Refining an antibody against a PhoU domain-containing protein

The target sequence, from a PhoU domain-containing protein of Chromatiaceae: MICNKILDARVISSKKLSAAISEEMEGNVKISIQLLKEGLDSLSEYYSSDNVIDDSGMHLVLAHQAEISGDLISTLKIYKRVLETRVAIITEKYSDMHCSDK

The starting antibody Fv: VH: EVQLVESGGGLVQPGGSLRLSCAASGYTFTKHQMNWVRQAPGKGLEWVGWIKTGTGETTYAADFKRRFTFSLDTSKSTAYLQMNSLRAEDTAVYYCAKRGSIYTGDNLALDVWGQGTLVTVSS VL: DIQLTQSPSSLSASVGDRVTITCSASQDVGFNFNWYQQKPGKAPKVLIYFAYRLQSGVPSRFSGSGSGTDFTLTISSLQPEDFATYYCQQVFTRPYTFGQGTKVEIK

The predicted pose of the binder on its target:
Amino acid sequence: MICNKILDARVISSKKLSAAISEEMEGNVKISIQLLKEGLDSLSEYYSSDNVIDDSGMHLVLAHQAEISGDLISTLKIYKRVLETRVAIITEKYSDMHCSDK
Amino acid sequence: EVQLVESGGGLVQPGGSLRLSCAASGYTFTKHQMNWVRQAPGKGLEWVGWIKTGTGETTYAADFKRRFTFSLDTSKSTAYLQMNSLRAEDTAVYYCAKRGSIYTGDNLALDVWGQGTLVTVSS
Amino acid sequence: DIQLTQSPSSLSASVGDRVTITCSASQDVGFNFNWYQQKPGKAPKVLIYFAYRLQSGVPSRFSGSGSGTDFTLTISSLQPEDFATYYCQQVFTRPYTFGQGTKVEIK
Repeated sequence: MICNKILDARVISSKKLSAAISEEMEGNVKISIQLLKEGLDSLSEYYSSDNVIDDSGMHLVLAHQAEISGDLISTLKIYKRVLETRVAIITEKYSDMHCSDK
Repeated sequence: EVQLVESGGGLVQPGGSLRLSCAASGYTFTKHQMNWVRQAPGKGLEWVGWIKTGTGETTYAADFKRRFTFSLDTSKSTAYLQMNSLRAEDTAVYYCAKRGSIYTGDNLALDVWGQGTLVTVSS
Repeated sequence: DIQLTQSPSSLSASVGDRVTITCSASQDVGFNFNWYQQKPGKAPKVLIYFAYRLQSGVPSRFSGSGSGTDFTLTISSLQPEDFATYYCQQVFTRPYTFGQGTKVEIK
């Protein structure tokens, strides 16, 4: 069901963000970036940038540009912020959604 | 500068009604939800509910759903809290607070609060 | 409804002490979690949003950590102006709820 898929995506994205923070603290910058990308992928079906103040899509372009230029610290910071933003947007959007336990 | 100013508090008898106002300035009123939070004397914070200022959609915590109603005057950038059938337990300072902007580095929390307005329900 | 339980309910500490306040949620709220400070006679103000993000203008001695069900607010070196009550809040699901508060007193 779509409700369970949204709940799973919210849980997975937060777990990926938590893991990425942990890897960042260990100095594992490339692993952290990959985890952030996986978190973003888990939300991609449920996120829409239409008519919102949110410009996280533009920041993704900046993250890709920083990654290509080899600036991994900027890459990490930008991807992390984008994932935080999209987690917050999706959580607020679906804040009243209940999934059946049955 | 973002500001929220509550007004309309005062002394009211049990069973009475009161309407609170929250005048907003310094931001795009219709793009942020407005929250109401109350605090009884010497007690903690209690979320009353919110109204989406762009759509009029409302949500209330269960204890308030029957007696409290949110409304808007978007032309005045003002939110209202209508309180009916007031009880002594409703004595509190009432705050309005806006949710922050998610993507600008501002907070995802209640980032600007009014000063609060005191409602005293007493015979 | 998600219940938030803060610990301790109150504490006394000296200037310069490291202070830790915890908050436990009855359900997983991910990072959708905030901390507020309220001084006597004032409106609350946000310190930490998204579990670990520092609000603009808040001193760097404040930090937040945790995710899921267990969250921590830390004041690395307590200052006299940190006398206040601190509240946690979840914003994962409605109704949004607050912890009961932690009063911090300076010795």

The site is mostly helical. One stretch of the target presents Arg10, Ser14, Leu17, Ser18 and Ile21, another runs from Lys80 to Asp96, and a loop supplies Ile53. Antibody residues are marked HC for the heavy chain or LC for the light chain and numbered sequentially along each; unmarked residues are the target's. Every structure and every change in binding here is computed rather than measured. Each trial modifies the template, the best design so far.

What is the verdict on HC Y103T with LC F31D and LC Y52R? Unfavorable: much weaker predicted binding. In the template, LC Phe31 lies across Ser14, Leu17, Ser18 and Ile21. LC Tyr52 rests on Ile21 and Lys80 and hydrogen-bonds to Glu84, while HC Tyr103 meets Ile53 and Asp55. Putting charges against leucine and isoleucine is plausibly costly, but the variant has no reliable pose to confirm it.

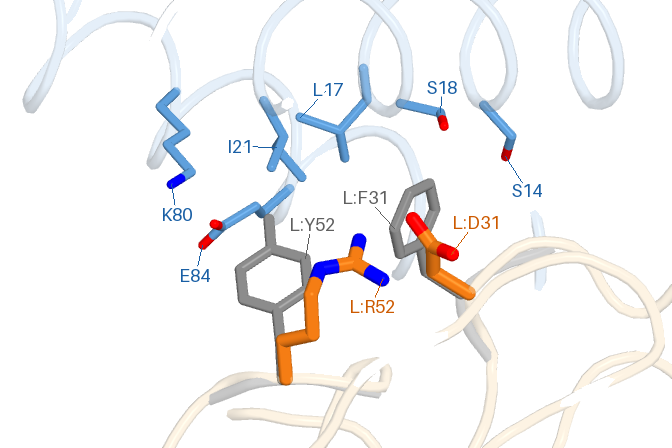
LC F31D and LC Y52R overlaid on the template's pose near Leu17, Ile21 and Glu84, with old side chains gray, new ones orange and target residues blue. Throughout, dashed lines are the polar contacts of just the one model drawn; the text follows the consensus of the predictions, so the two can differ.

Is binding preserved with HC R99K and LC F31Y? No, it is predicted to fall. In CDR-H3, lysine keeps the salt bridge to Glu92 but loses the arginine's packing against it. In CDR-L1, tyrosine keeps the ring contacts and adds hydrogen bonding to Ser18. New hydrogen bonds need not pay, since polar groups give up water to form them, though either substitution could be responsible.

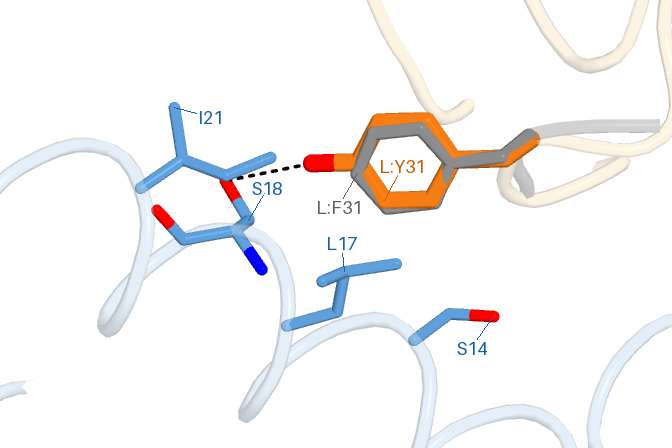
LC F31Y beside Ser14, Leu17, Ser18 and Ile21.

Would LC F31Y with LC R94P tighten or loosen the grip? Loosen it greatly, the prediction says, leaving no dependable pose. In the template's CDR-L3, LC Arg94 forms a salt bridge with Asp96 and a backbone hydrogen bond with Ser95. Proline has neither a charge nor a backbone NH, which may explain why this pair fares worse than the previous one.

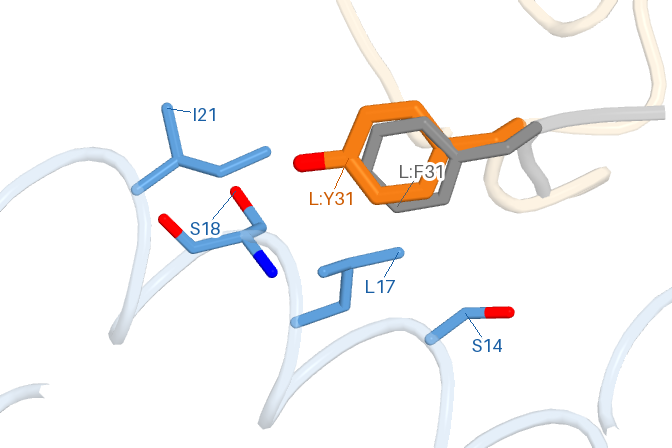
LC F31Y with Ser14, Leu17, Ser18 and Ile21.

How do LC G30S, LC R53S and LC T93L fare together? Badly: computed binding is far weaker, and the pose uncertain. LC Gly30 and LC Thr93 only graze the target, whereas LC Arg53 in CDR-L2 pairs with Glu84. Losing that salt bridge may outweigh any relief of repulsion from nearby Arg81.

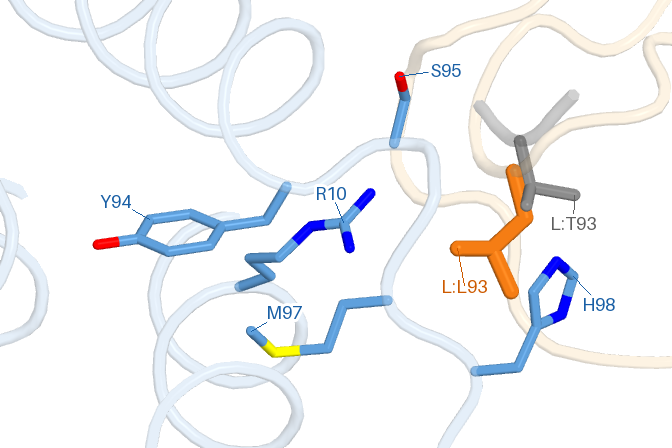
LC T93L near Arg10, Ser95 and His98.

Does binding survive LC F31W, LC F50R and LC F92Q? It is predicted to drop sharply. LC Phe50 ordinarily covers Leu17, Glu84 and Val87, and LC Phe92 leans on Arg10. Arginine might suit Glu84 but is a poor match for its nonpolar neighbors, and tryptophan may crowd its patch. Without a trustworthy pose, these remain guesses.

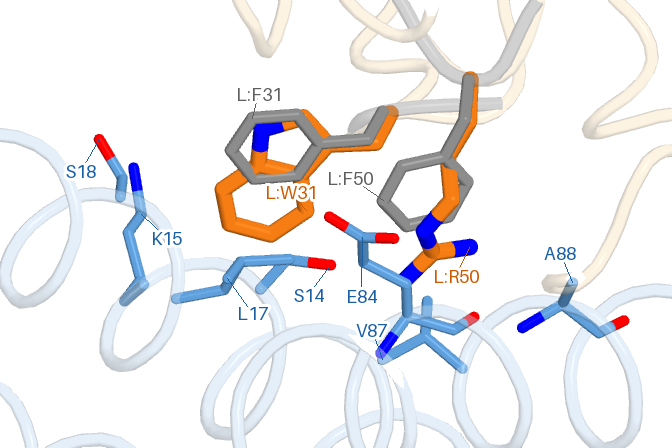
LC F31W and LC F50R overlaid on the template's pose near Leu17, Ser18, Glu84 and Val87.

Would LC F50A with LC T93E strengthen or weaken the hold? Weaken it severely in the model, which cannot place the variant with confidence. Alanine is probably too short to cover Leu17 and Val87 as the ring does. LC Thr93 merely brushes Ser95, although its new charge could also matter.

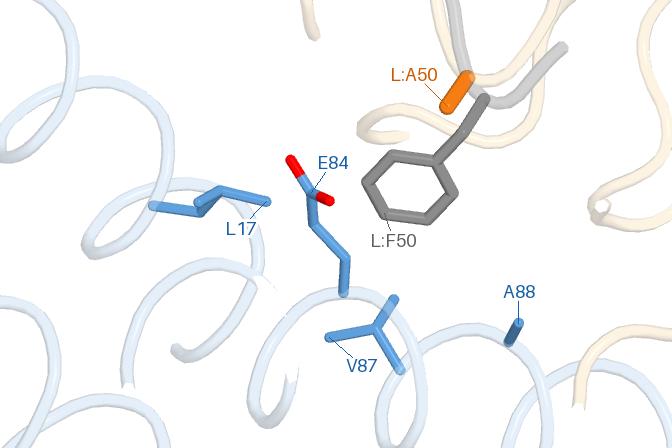
LC F50A opposite Leu17, Glu84, Val87 and Ala88.

What is the verdict on LC F31L with LC Y96H? Unfavorable: far weaker modelled binding, with no settled pose. Leucine is still hydrophobic, but its branched shape may fit the surface around Leu17 less well than a flat ring. LC Tyr96 scarcely reaches Ser95, so the contacts say little about its part.

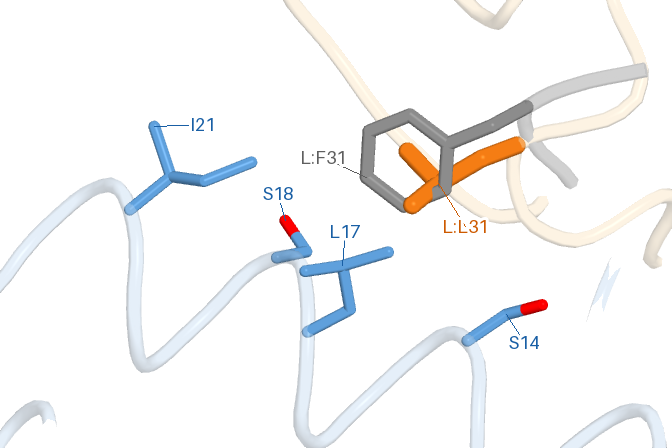
LC F31L beside Ser14, Leu17, Ser18 and Ile21.

Is binding retained with HC E57G, HC Y103S and HC N107D? No, a large loss is predicted, and the pose is unresolved. Removing HC Glu57 should ease repulsion from Asp96, but serine gives up the ring that meets Ile53 and Asp55. HC Asn107 has no lasting contact, yet aspartate there adds negative charge to a loop facing acidic residues, a possible further cost.

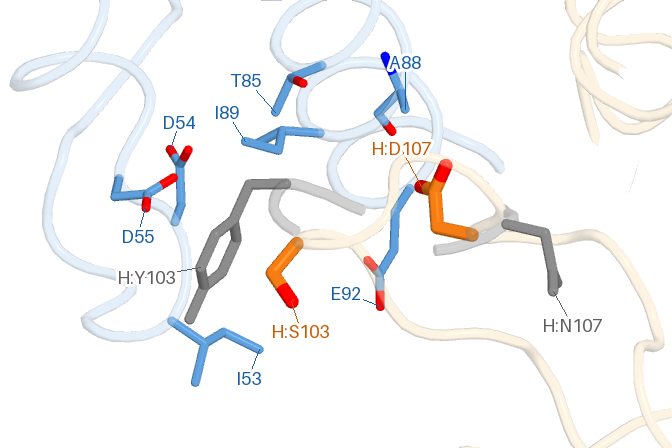
HC Y103S and HC N107D with Ile53, Asp55, Ala88 and Glu92.

Would HC D106Y, LC G30E and LC R94S tighten or loosen the grip? Loosen it a great deal, by prediction. HC Asp106 and LC Gly30 sit at the margins, by Arg81 and Ser14 respectively, while serine cannot reproduce the salt bridge from LC Arg94 to Asp96. That is the evident suspect, but no credible pose is available to check it.

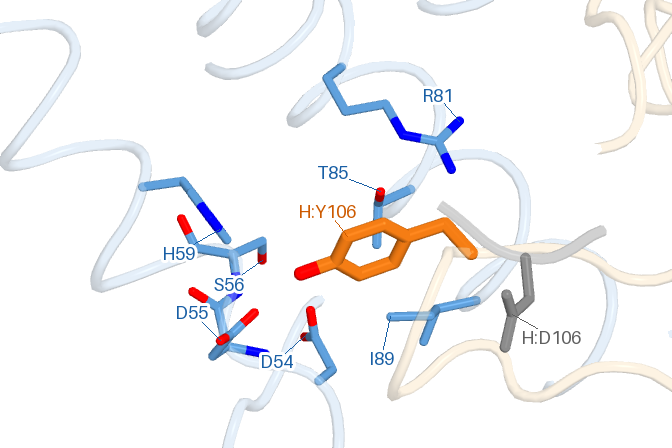
HC D106Y overlaid on the template's pose near Asp55, His59 and Arg81.

What should we expect of HC Y103K with LC F92Y? Stronger predicted binding. HC Lys103 still lies against Ile53, though no longer against Asp55, and LC Tyr92 keeps the packing and backbone hydrogen bond with Arg10. These contacts do not explain the gain, though a positive charge may suit the acidic neighborhood of Asp55. Both substitutions enter the template.

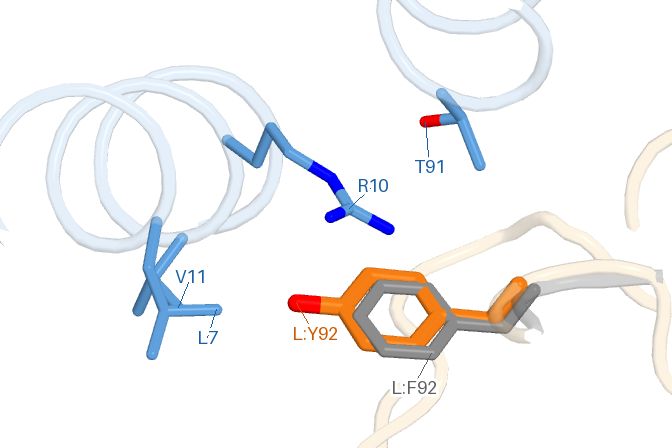
LC F92Y among Leu7, Arg10, Val11 and Thr91.

Is binding preserved with HC R99G, HC G105K and LC Y96S? No, it is computed to be greatly reduced. The salt bridge from HC Arg99 to Glu92 disappears, as does the backbone hydrogen bond from HC Gly105 to Arg81. None of the new residues makes a stable contact, and HC Thr104 releases Asp55, suggesting a wider disturbance of CDR-H3.

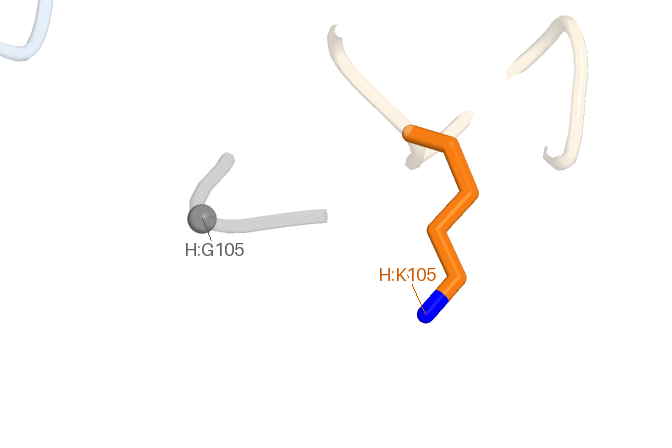
HC G105K, with the template overlaid on the variant's pose and no target residue close enough to draw.

Would HC R99T, LC F31Y and LC Y92H firm up or slacken the hold? Slacken it, in the prediction. Threonine loses the salt bridge to Glu92, and HC Gln33 loses its hydrogen bond there too. Histidine keeps the backbone bond to Arg10 without the packing. LC Tyr31 bonds to the backbone of Ser18, apparently without making up for the losses.

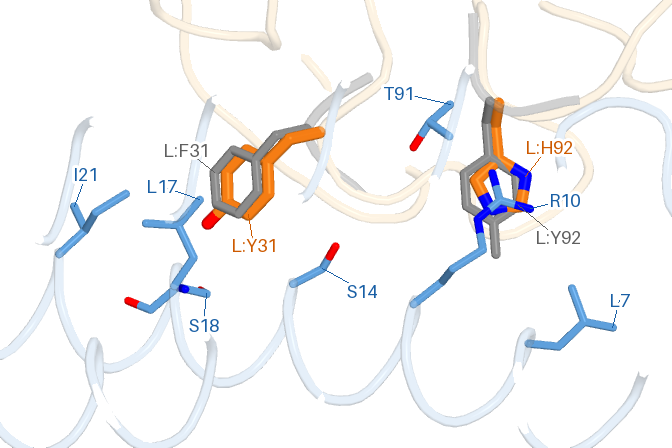
LC F31Y and LC Y92H with Arg10, Leu17, Ser18 and Ile21.

What is the verdict on HC T104R with LC Y49N? Unfavorable: much weaker expected binding. HC Thr104 hydrogen-bonds to Asp55 through backbone and side chain and nestles against His59 and Arg81. Arginine manages only a backbone bond to Arg81, perhaps because it is too long for that niche. The framework substitution, LC Y49N, also removes a faint contact with Arg81.

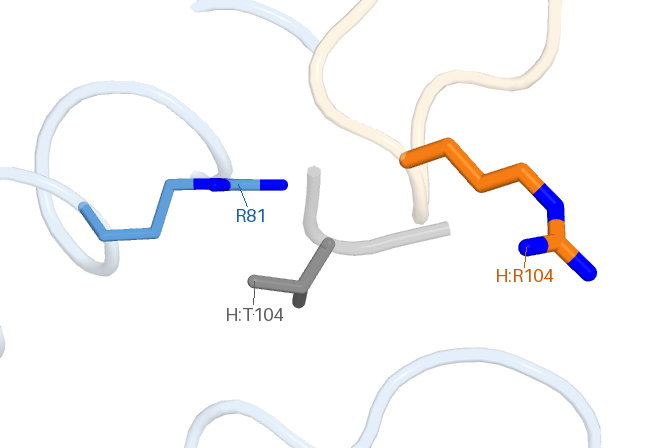
HC T104R beside Arg81, with the template overlaid on the variant's pose.

Does binding hold up with LC F31V, LC F50V and LC T93S? No, it falls steeply in the model. LC Val31 only skims the helix, and LC Val50 keeps Glu84 but loses Leu17 and Val87. LC Ser93 gains a hydrogen bond to the backbone of Ser95. Hydrophobicity alone seems insufficient around Leu17: the side chains probably need reach and breadth too.

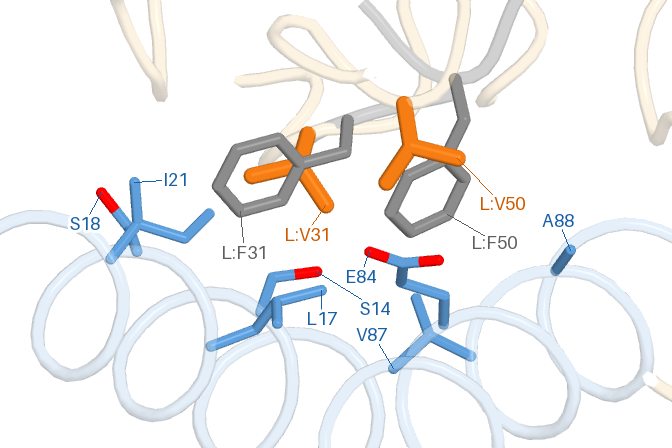
LC F31V and LC F50V facing Leu17, Ile21, Glu84 and Val87.

Would LC V91I, LC Y92E and LC T93F tighten or loosen the grip? Tighten it, the prediction says. LC Glu92 keeps the backbone bond to Arg10 and trades ring packing for a salt bridge, while LC Ile91 and LC Phe93 make no persistent contact. The pose also shifts: HC Ser101 and the backbone of HC Ile102 now hydrogen-bond to the target's Glu92 in place of HC Gln33, and HC Ile102 leaves Ile53 for Ala88. The charge pair is an attractive explanation, but it cannot be separated from the other changes. All three substitutions join the template.

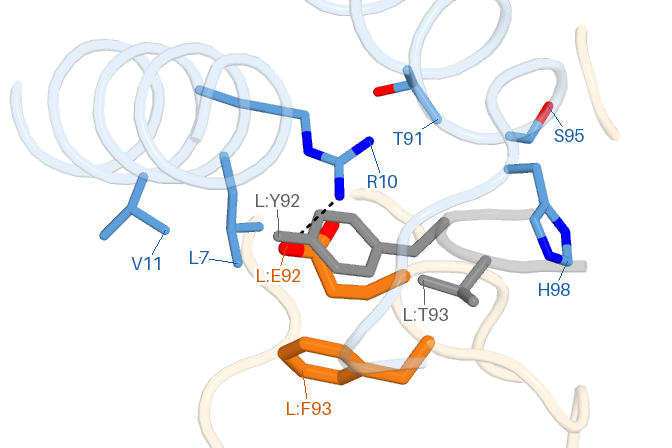
LC Y92E and LC T93F near Arg10, Thr91, Ser95 and His98.

How do LC F31M and LC N32Q fare? Unfavorably: predicted binding weakens. Methionine reaches Leu17, Ser18 and Ile21 but misses Ser14. Glutamine, a carbon longer than asparagine, still touches Thr91 but loses the hydrogen bond. The pose shifts, and HC Ser101 and HC Ile102 lose their bonds to Glu92. A new salt bridge from HC Lys52 to Glu92 and bonding from HC Thr104 to Asp55 apparently do not compensate.

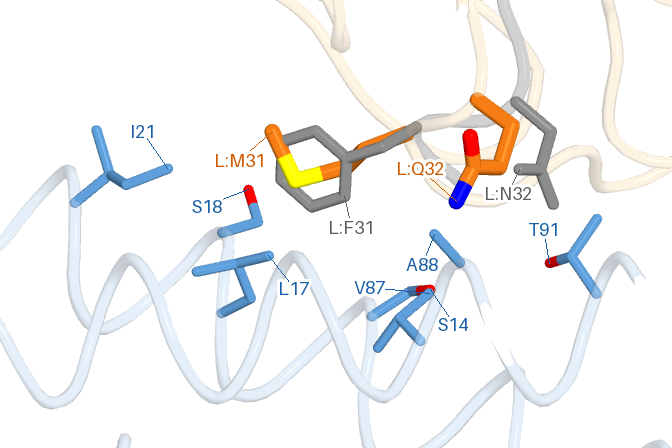
LC F31M and LC N32Q with Ser14, Leu17, Ile21 and Thr91.

The best design carries HC Y103K, LC V91I, LC F92E and LC T93F, and is predicted to bind more strongly than the start: VH: EVQLVESGGGLVQPGGSLRLSCAASGYTFTKHQMNWVRQAPGKGLEWVGWIKTGTGETTYAADFKRRFTFSLDTSKSTAYLQMNSLRAEDTAVYYCAKRGSIKTGDNLALDVWGQGTLVTVSS VL: DIQLTQSPSSLSASVGDRVTITCSASQDVGFNFNWYQQKPGKAPKVLIYFAYRLQSGVPSRFSGSGSGTDFTLTISSLQPEDFATYYCQQIEFRPYTFGQGTKVEIK

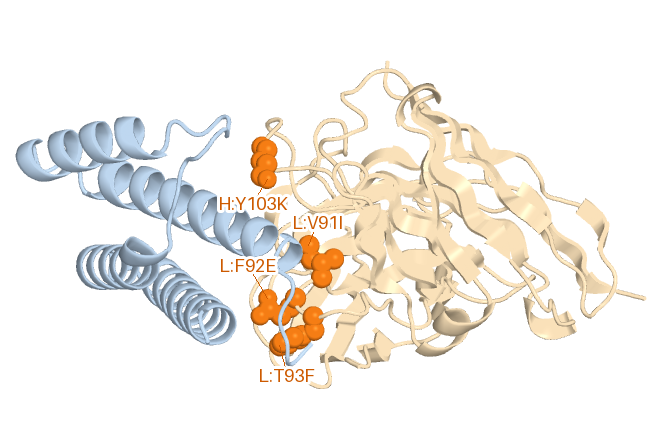
The final complex, with the target pale blue, the antibody pale orange and side chains that differ from the start as orange spheres.

What, then, does this target want? The predictions favor aromatic cover for Leu17, Ile21 and Val87, supplied by LC Phe31, LC Phe50 and LC Tyr52, with LC Asn32 hydrogen-bonding to Thr91. Around that patch they favor complementary charges: LC Arg53 for Glu84, LC Glu92 for Arg10, and HC Arg99 for the target's Glu92. In CDR-H3, nonpolar HC Ile102 and HC Leu108 cover Ala88, small polar HC Ser101 bonds to Glu92, and HC position 103 accepts lysine, which ends up against Val52. LC Arg94 also seems worth keeping, although in the final pose it bonds to the backbone of Met97 instead of pairing with Asp96.

The predictions disfavor replacing LC Phe31 or HC Arg99, even conservatively, shrinking or charging LC Phe50, and putting a long side chain at HC position 104. Because every trial combines substitutions, each of these preferences is an inference from the pattern.